# Designing a minibinder against a Vallitalea T9SS sorting domain protein

The target is a T9SS type A sorting domain-containing protein from Vallitalea, and the sequence here may be just one domain of it. Its site spans several strands and their neighbouring loops, mixing aromatic and polar side chains.

Target sequence: MALIQPISASSELWNFKFNLVSKNPFPNPVSRNSVVKARMNLCVVDKDFNFHPATIRSKVYNLSGQLVYTKTEVHDSSPQFDMVVFDTSNVAPGIYFIQVRAETSFGSNSSWQQLNKCSVY

Starting binder, 88 residues: SIFEVKFQGETYRITLSQVEKLVEIFSKSKVKVVLEYVSLLRAMIKYYKKSSPKDKKRLEKNISLVVDAAMIEYADAYGPEEILGVIN

Computed backbone of the complex, before any changes:
């Protein structure tokens, strides 16, 4: 059994920033049975200036407002990273709305950020 | 003390003095995201100067990453010339 102990002694954040590098997910438009990615920026830094990962959550809604996809994935703080935010394998052609946020182990979450609408064909 | 920074596909090894010159350049920006990086860098540098040798190595890597991000945002707004004047 191995528990990864925190490197930081701090229990407090100095700063927490989560942004889309681009609002346009890619590819867009996208075919069915494919994946759509978002490019994001994450900075979770504690008061000792250690960087921390966050859980990135995606939620995808159709035009009727129904949730059709969700995913979480842990990412290290990075100026730029890509994540699959939508898998089109089980959706009809149409317009979809993708929202993402970052959730820290410090109890802080970002606001939801909405990408440009995604067209599935 | 050596900070390894990446800019326009090249790697540069720069001193703390050069990092501080970059922060001063960035501090004149009107771009909000650049000024946020300036605030973070100033706090990190202050902490770095008082840190142990082990923490200094860790902070050099972390400061370098923030400098990389700030250079990208600054050059996107203002071009690369001022940055290249410091790190070359």
């Amino acid at each position: 059994m191995a528990l990864i102990q925190p490197i930081s002694a701090s229990s407090e954040l100095w700063n927490f920033k989560f942004n889309l590098v681009s609002k346009n997910p890619f590819p867009n438009p996208v075919s069915r049975n494919s994946v759509v990615k978002a490019r994001m920026n994450l900075c979770v830094v504690d008061k000792d200036f250690n960087f921390h990962p966050a859980t990135i959550r995606s939620k995808v809604y159709n035009l009727s407002g129904q949730l059709v996809y969700t995913k979480t994935e842990v990412h290290d703080s990075s100026p730029q990273f890509d994540m699959v935010v939508f898998d089109t394998s089980n959706v009809a052609p149409g317009i979809y709305f993708i929202q993402v946020r970052a959730e820290t182990s410090f109890g802080s979450n970002s606001s939801w950020q909405q990408l440009n609408k995604c067209s599935v064909y | 003390s050596i900070f390894e920074v990446k800019f326009q596909g090249e790697t540069y090894r720069i001193t703390l003095s050069q990092v501080e010159k970059l922060v001063e350049i960035f501090s004149k920006s009107k771009v909000k995201v650049v000024l946020e990086y300036v605030s973070l860098l100033r706090a990190m540098i202050k902490y770095y100067k008082k840190s142990s040798p082990k923490d200094k190595k860790r902070l050099e890597k972390n400061i370098s990453l923030v400098v990389d991000a700030a250079m990208i945002e600054y050059a996107d707004a203002y071009g690369p010339e001022e940055i290249l004047g410091v790190i070359n």

All structures and binding outcomes here come from computer prediction, not from measurement.

At the start, binder helix 2 lays L40, A43, M44 and Y47 against the target's W14, D48, F49 and F51, while its E36 pairs with target K17. Helix 3 meets the target's D48–F51 loop through R58, N62 and V66, and reaches target P79 through A69. Each mutant is made from, and compared with, the best design so far, called the current lead.

## K17 and the binder's periphery

Could E36A boost binding to the target? No, predicted binding falls. In helix 2, the glutamate forms a salt bridge with target K17, whereas alanine is uncharged and hardly reaches the lysine. Losing that pairing probably explains the drop, and the starting design remains the current lead.

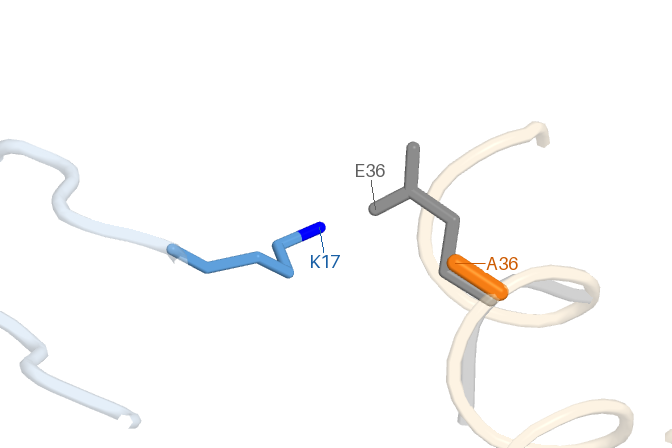
E36A beside target K17, with the old side chain in gray, the new one in orange and target residues in blue. Each close-up shows one of several predicted models, with close polar atoms joined by dashes; the discussion ignores those that don't recur across predictions.

True or false: P80A would raise the binder's affinity. False; predicted affinity stays about level. Neither proline nor alanine at this helix 4 position makes lasting contact with the target. Binder E36 gains some packing against target K17, to no evident benefit, and the mutation is not kept.

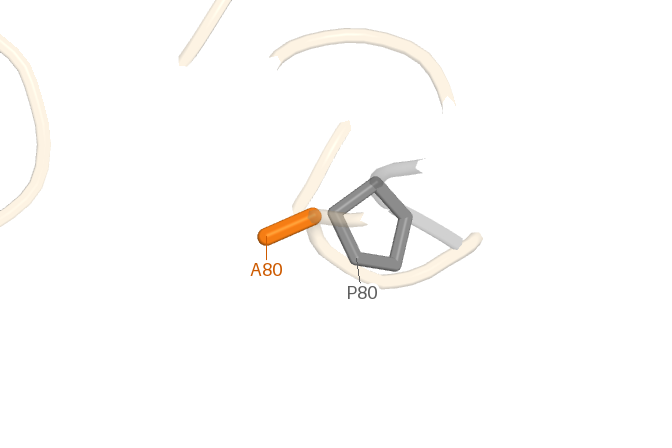
P80A, with no target residue near enough to be drawn.

## The D48–F51 loop

Quick check on R58F: gain, loss or wash? A large predicted loss. From helix 3, arginine hydrogen-bonds to target N50 and to the backbone of target D48. A phenyl ring can supply neither bond, which may be why the mutant has no reliable modelled placement on the target.

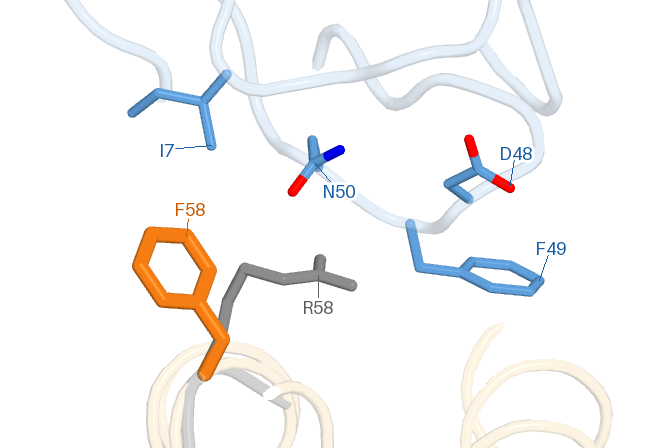
R58F laid onto the earlier design's pose, with target I7, D48, F49 and N50.

Would you expect A43L/L59I to destabilise the complex? Yes, the predicted complex is much less stable. A43 in helix 2 sits against target W14 and F49, while L59 in helix 3 only grazes target D48 and F49. Leucine may be too big for alanine's niche, but with both mutations present and no trustworthy pose, the cause stays open.

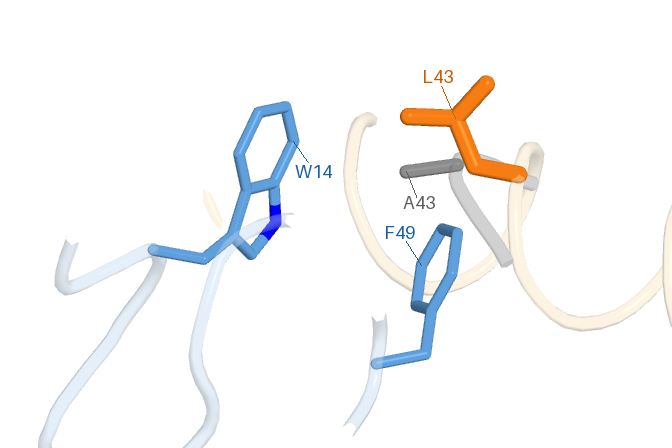
A43L with target W14 and F49.

## Helices 2 and 3 along the strands

Could A69I strengthen binding? Yes, predicted binding improves greatly, and this mutant becomes the current lead. Alanine in helix 3 touches only target P79, whereas isoleucine also packs against target N41. The binder shifts as well: its Y37 now rests on target K17 and hydrogen-bonds to target N19, and its L65 meets target F51. The larger, branched side chain seems to fill a gap and settle both helices more fully onto the site.

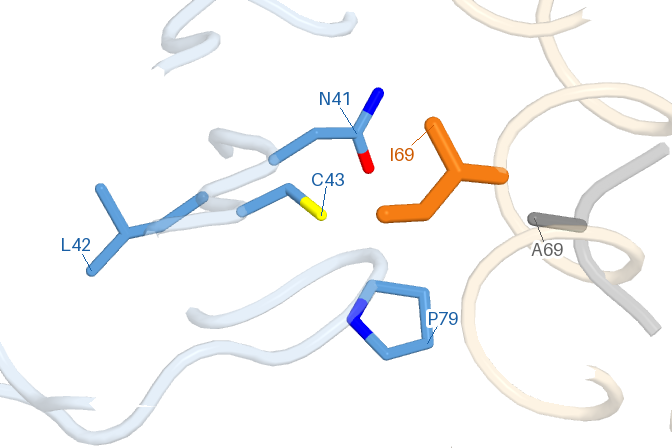
A69I with target N41, L42, C43 and P79.

True or false: E36Y/L65I would increase affinity. False; predicted affinity goes down. Tyrosine at 36 lies against target N15 and K17 but cannot make the salt bridge. In helix 3, isoleucine loses leucine's packing on target F51 and P79, perhaps because it branches closer to the backbone. Binder Y37 also loses its bond to target N19, and binder I72 leaves target Q80. Either mutation could be responsible.

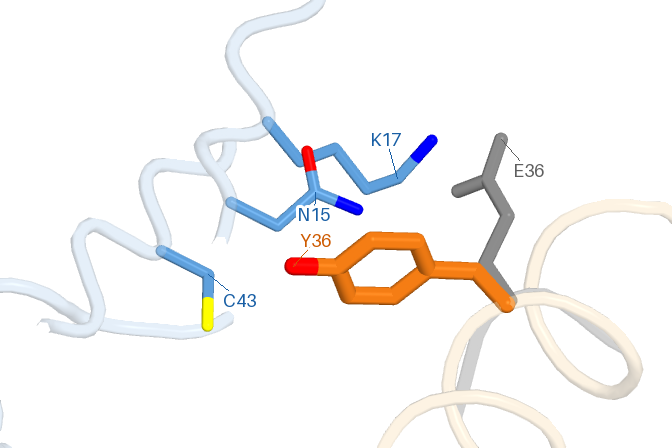
E36Y with target N15, K17 and C43, the old binder laid onto the new pose.

With I69 in place, is E36A a gain, a loss or a wash? A predicted loss. The salt bridge and packing with target K17 give way to glancing contact with target N15 and K17. Binder Y37 and E73 lose their hydrogen bonds to target N19, and binder I72 slides from target Q80 to P79. Y37 picks up target C43, apparently too little to compensate. The glutamate may therefore help position its neighbours.

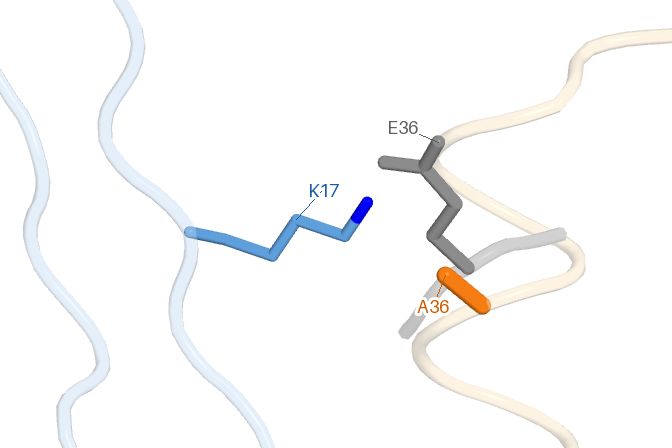
E36A with target K17.

Would you expect E24S to destabilise the complex? No, predicted stability is about the same. This helix 1 position has no sustained target contact as glutamate or serine, so removing its charge plausibly matters little. The current lead keeps E24.

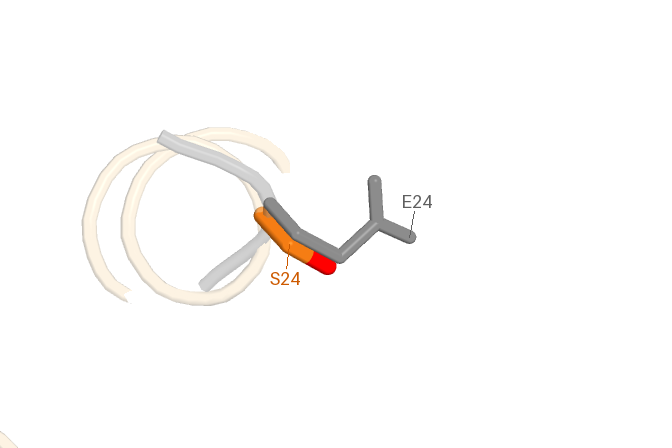
E24S, with no target residue within drawing range.

Could E36K/V66L improve binding? No, predicted binding drops sharply, and no dependable pose emerges. Lysine at 36 would put a positive charge beside target K17, where glutamate offers a negative one. In helix 3, V66 already packs against target F51, so leucine might crowd the ring. Both explanations are plausible, and this mutant cannot separate them.

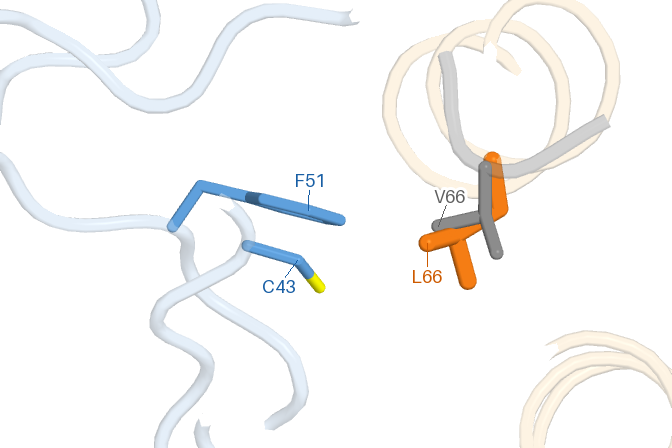
V66L with target C43 and F51.

## The edges at Q80 and K17

True or false: E10K/I72T would boost affinity. True; predicted affinity goes up, and both mutations pass into the current lead. Position 10, in binder strand 2, has no steady contact with either charge. In helix 3, isoleucine merely packs against target Q80, whereas threonine's hydroxyl hydrogen-bonds to it. Matching a polar partner is the more visible explanation, though the charge reversal at 10 could contribute.

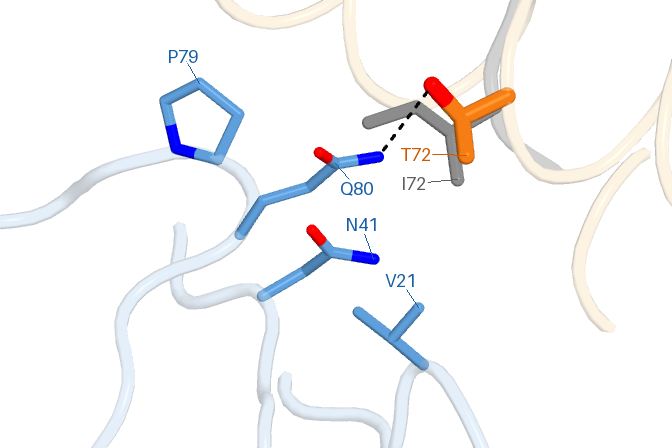
I72T with target V21, N41, P79 and Q80.

What about E36A/M71Q: gain, loss or wash? A large predicted loss, with the binder's placement left uncertain. In the current lead, E36 packs against target K17 without a steady salt bridge, and alanine would shorten that reach. M71 in helix 3 does not regularly touch the target, so the contacts cannot tell us what glutamine does there.

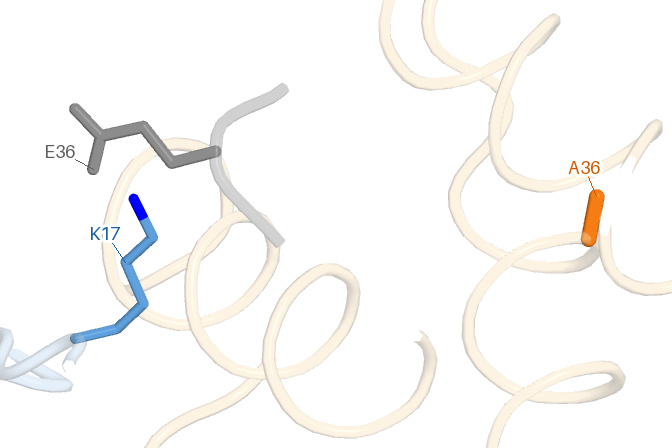
E36A laid onto the earlier design's pose, with target K17.

Would you expect E36A/P80A to weaken the complex? Yes, the prediction is for a much weaker one. A36 only skims target N15 and K17, and position 80 stays clear of the interface. Binder V33 and Y37 lose, respectively, packing and a hydrogen bond with target N19, and binder Y47 loses its bond to target D48. Since P80A alone is neutral in the starting design and E36A alone is harmful in earlier leads, E36A is the likelier cause.

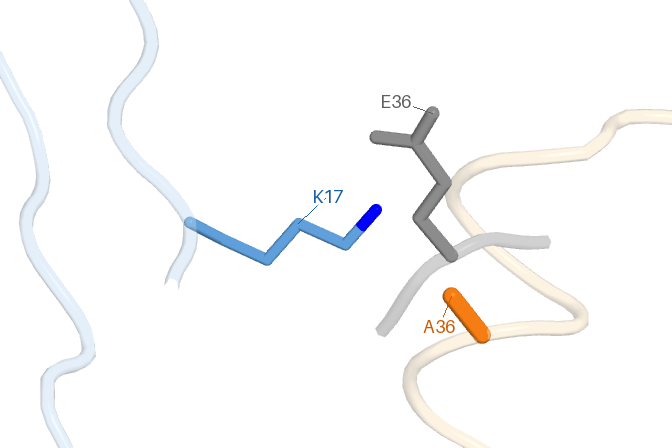
E36A with target K17.

Could E36A/S64A tighten binding? No, predicted binding is much poorer. Position 64 in helix 3 has no stable contact before or after, while A36 again just brushes target N15 and K17. Binder Y37 gains packing on target C43, but binder V33 leaves target N19, and binder Y47 loses both its bond and its packing with target D48. Shortening residue 36 may loosen helix 2 along its length, although S64A is not tested alone.

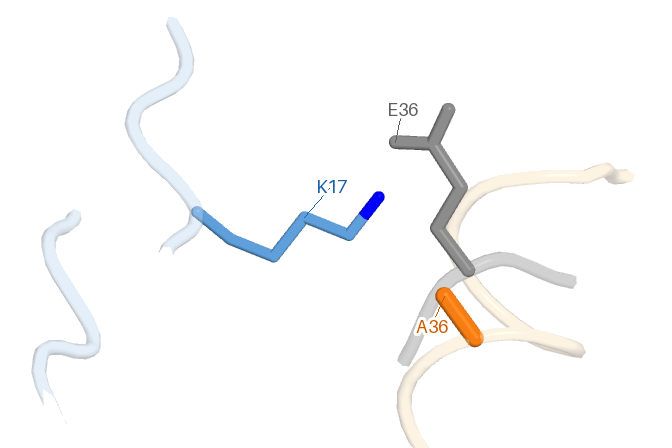
E36A next to target K17.

## The patch around W14 and F49

True or false: L40F/Y47Q would raise affinity. False; predicted affinity falls steeply, and the pose becomes unreliable. Both positions are in helix 2. L40 nestles against target W14, V45 and F49, where a rigid phenyl ring may not fit. Y47 hydrogen-bonds to target D48 and packs on D48 and F49; glutamine can still form hydrogen bonds but lacks the broad ring. The blame cannot be divided between them.

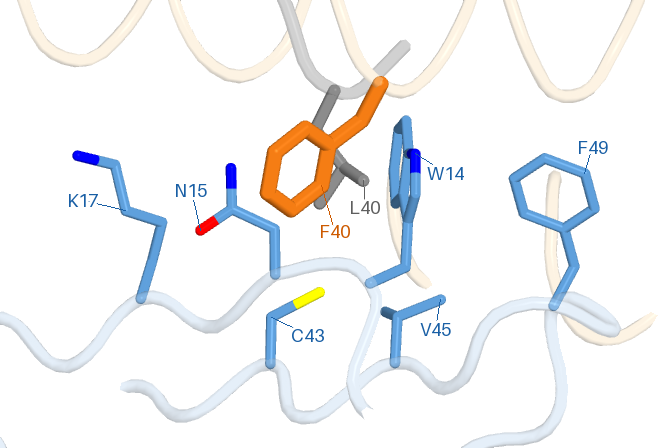
L40F with target W14, N15, K17, C43, V45 and F49.

Is L40A a gain, a loss or a wash? A large predicted loss, again without a credible pose. Alanine keeps only a methyl group where leucine spans target W14, V45 and F49. That probably leaves a hole in the hydrophobic centre of the interface, and here the effect belongs to position 40 alone.

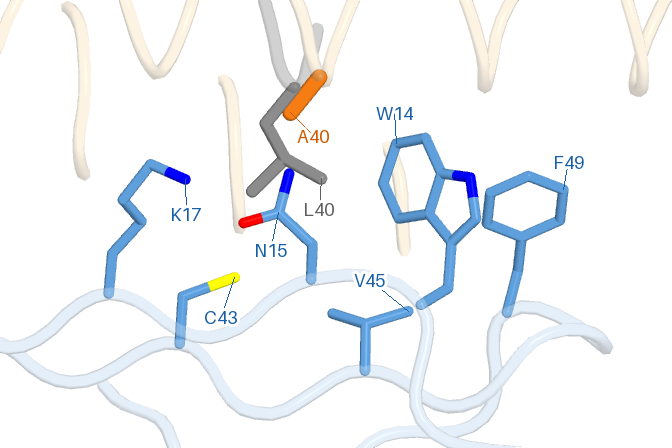
L40A amid target W14, N15, K17, C43, V45 and F49.

Would you expect L59F to destabilise the complex? Yes, predicted stability drops a long way. Leucine in helix 3 scarcely meets target D48 and F49, while phenylalanine packs directly on F49. However, binder L40 and A43 both lose F49, L40 picks up target N15, and binder Y47 loses its bond to target D48. The new ring appears to win its contact by displacing helix 2.

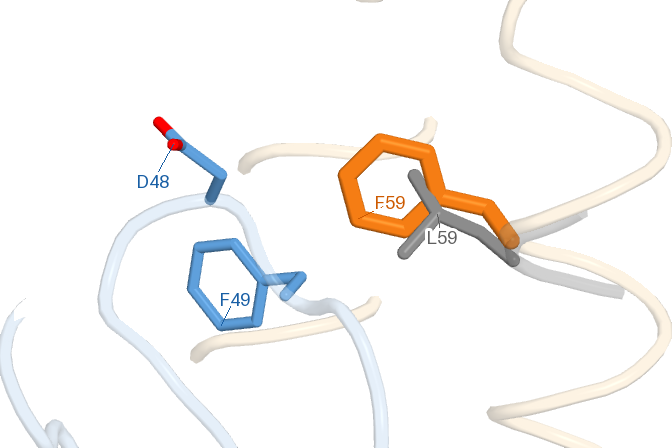
L59F with target D48 and F49.

## The strands at N19, N41 and P79

Could Y37F/I69W boost binding? No, it greatly reduces predicted binding. Without tyrosine's hydroxyl, residue 37 in helix 2 cannot hydrogen-bond to target N19, and its packing on N19 and K17 disappears too. Tryptophan at 69 keeps target P79 but trades N41 for F51, S77 and S78, suggesting that it overflows isoleucine's space. Binder V33, L40 and D68 lose target N19, V45 and P79 respectively, although binder E36 regains its salt bridge with target K17. Either mutation, or both, could drive the loss.

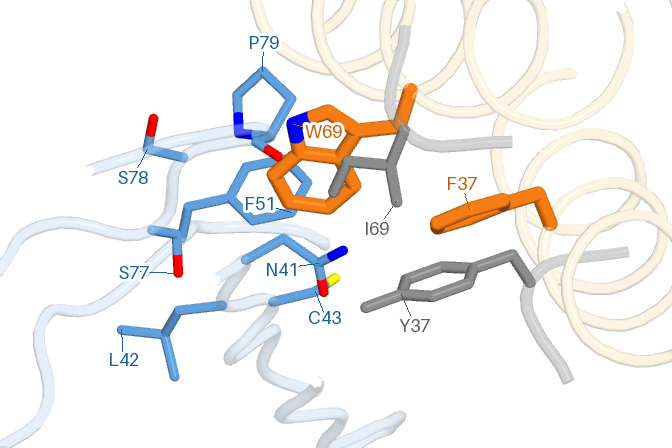
Y37F/I69W with target N41, L42, C43, F51, S77, S78 and P79.

True or false: I69A would improve affinity. False; predicted affinity goes far down. Alanine still touches target P79 but cannot reach N41. Binder V33 leaves target N19, and binder Y37 loses its packing on target K17 and its bond to N19. The salt bridge from binder E36 returns without rescuing the mutant. This reversal supports the idea that isoleucine in helix 3 also helps seat helix 2.

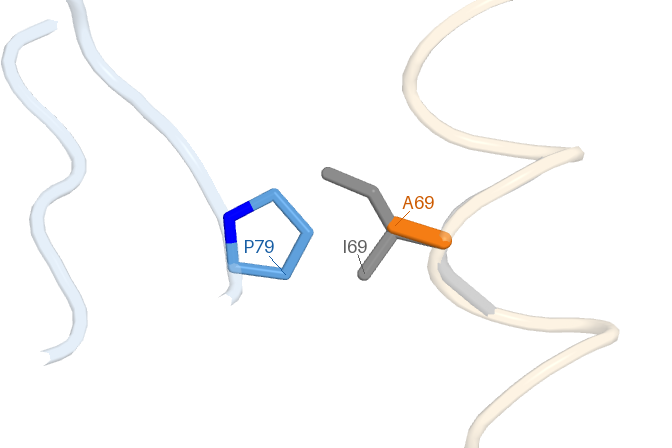
I69A with target P79, the old binder laid onto the new pose.

## The complete interface

The best design overall carries E10K/A69I/I72T. It is predicted to bind far better than the starting design, and its interface is modelled with confidence.

Its sequence: SIFEVKFQGKTYRITLSQVEKLVEIFSKSKVKVVLEYVSLLRAMIKYYKKSSPKDKKRLEKNISLVVDIAMTEYADAYGPEEILGVIN

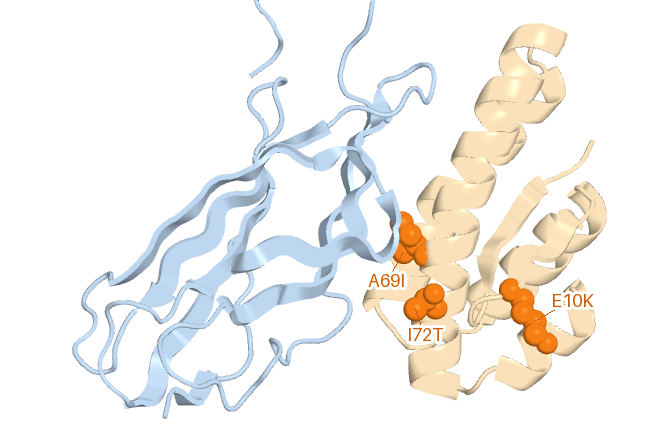
The whole final complex, with the target in pale blue, the binder in pale orange and side chains that differ from the start as orange spheres.

## What this target wants from a binder

The predictions favour a closely fitted hydrophobic centre. Binder I69 against target N41 and P79 has the clearest support, along with binder L40 against target W14, V45 and F49. Both positions appear to suit a medium-sized aliphatic side chain: alanine fares badly at each, and so do mutants with aromatics there, though these carry other mutations. Binder A43, M44, L65 and V66 complete the packing around target W14, F49, F51 and P79.

Around that centre, the predictions favour polar partners. Binder R58 bonds to the target's D48–N50 stretch, and binder E36 suits target K17 even without a steady salt bridge. The best design also pairs binder Y37 and E73 with target N19, Y47 with D48, N62 with the F49 backbone, and T72 with Q80, although none of these is tested by a lone mutation.

The predictions argue against trimming binder positions 36, 40 or 69 to alanine and against phenylalanine at 58 or 59, and more tentatively against extra bulk at 43 or 66. Lone mutations away from the site, at 24 and 80, offer little. A new contact seems to help only when both helices keep their existing hold on the target.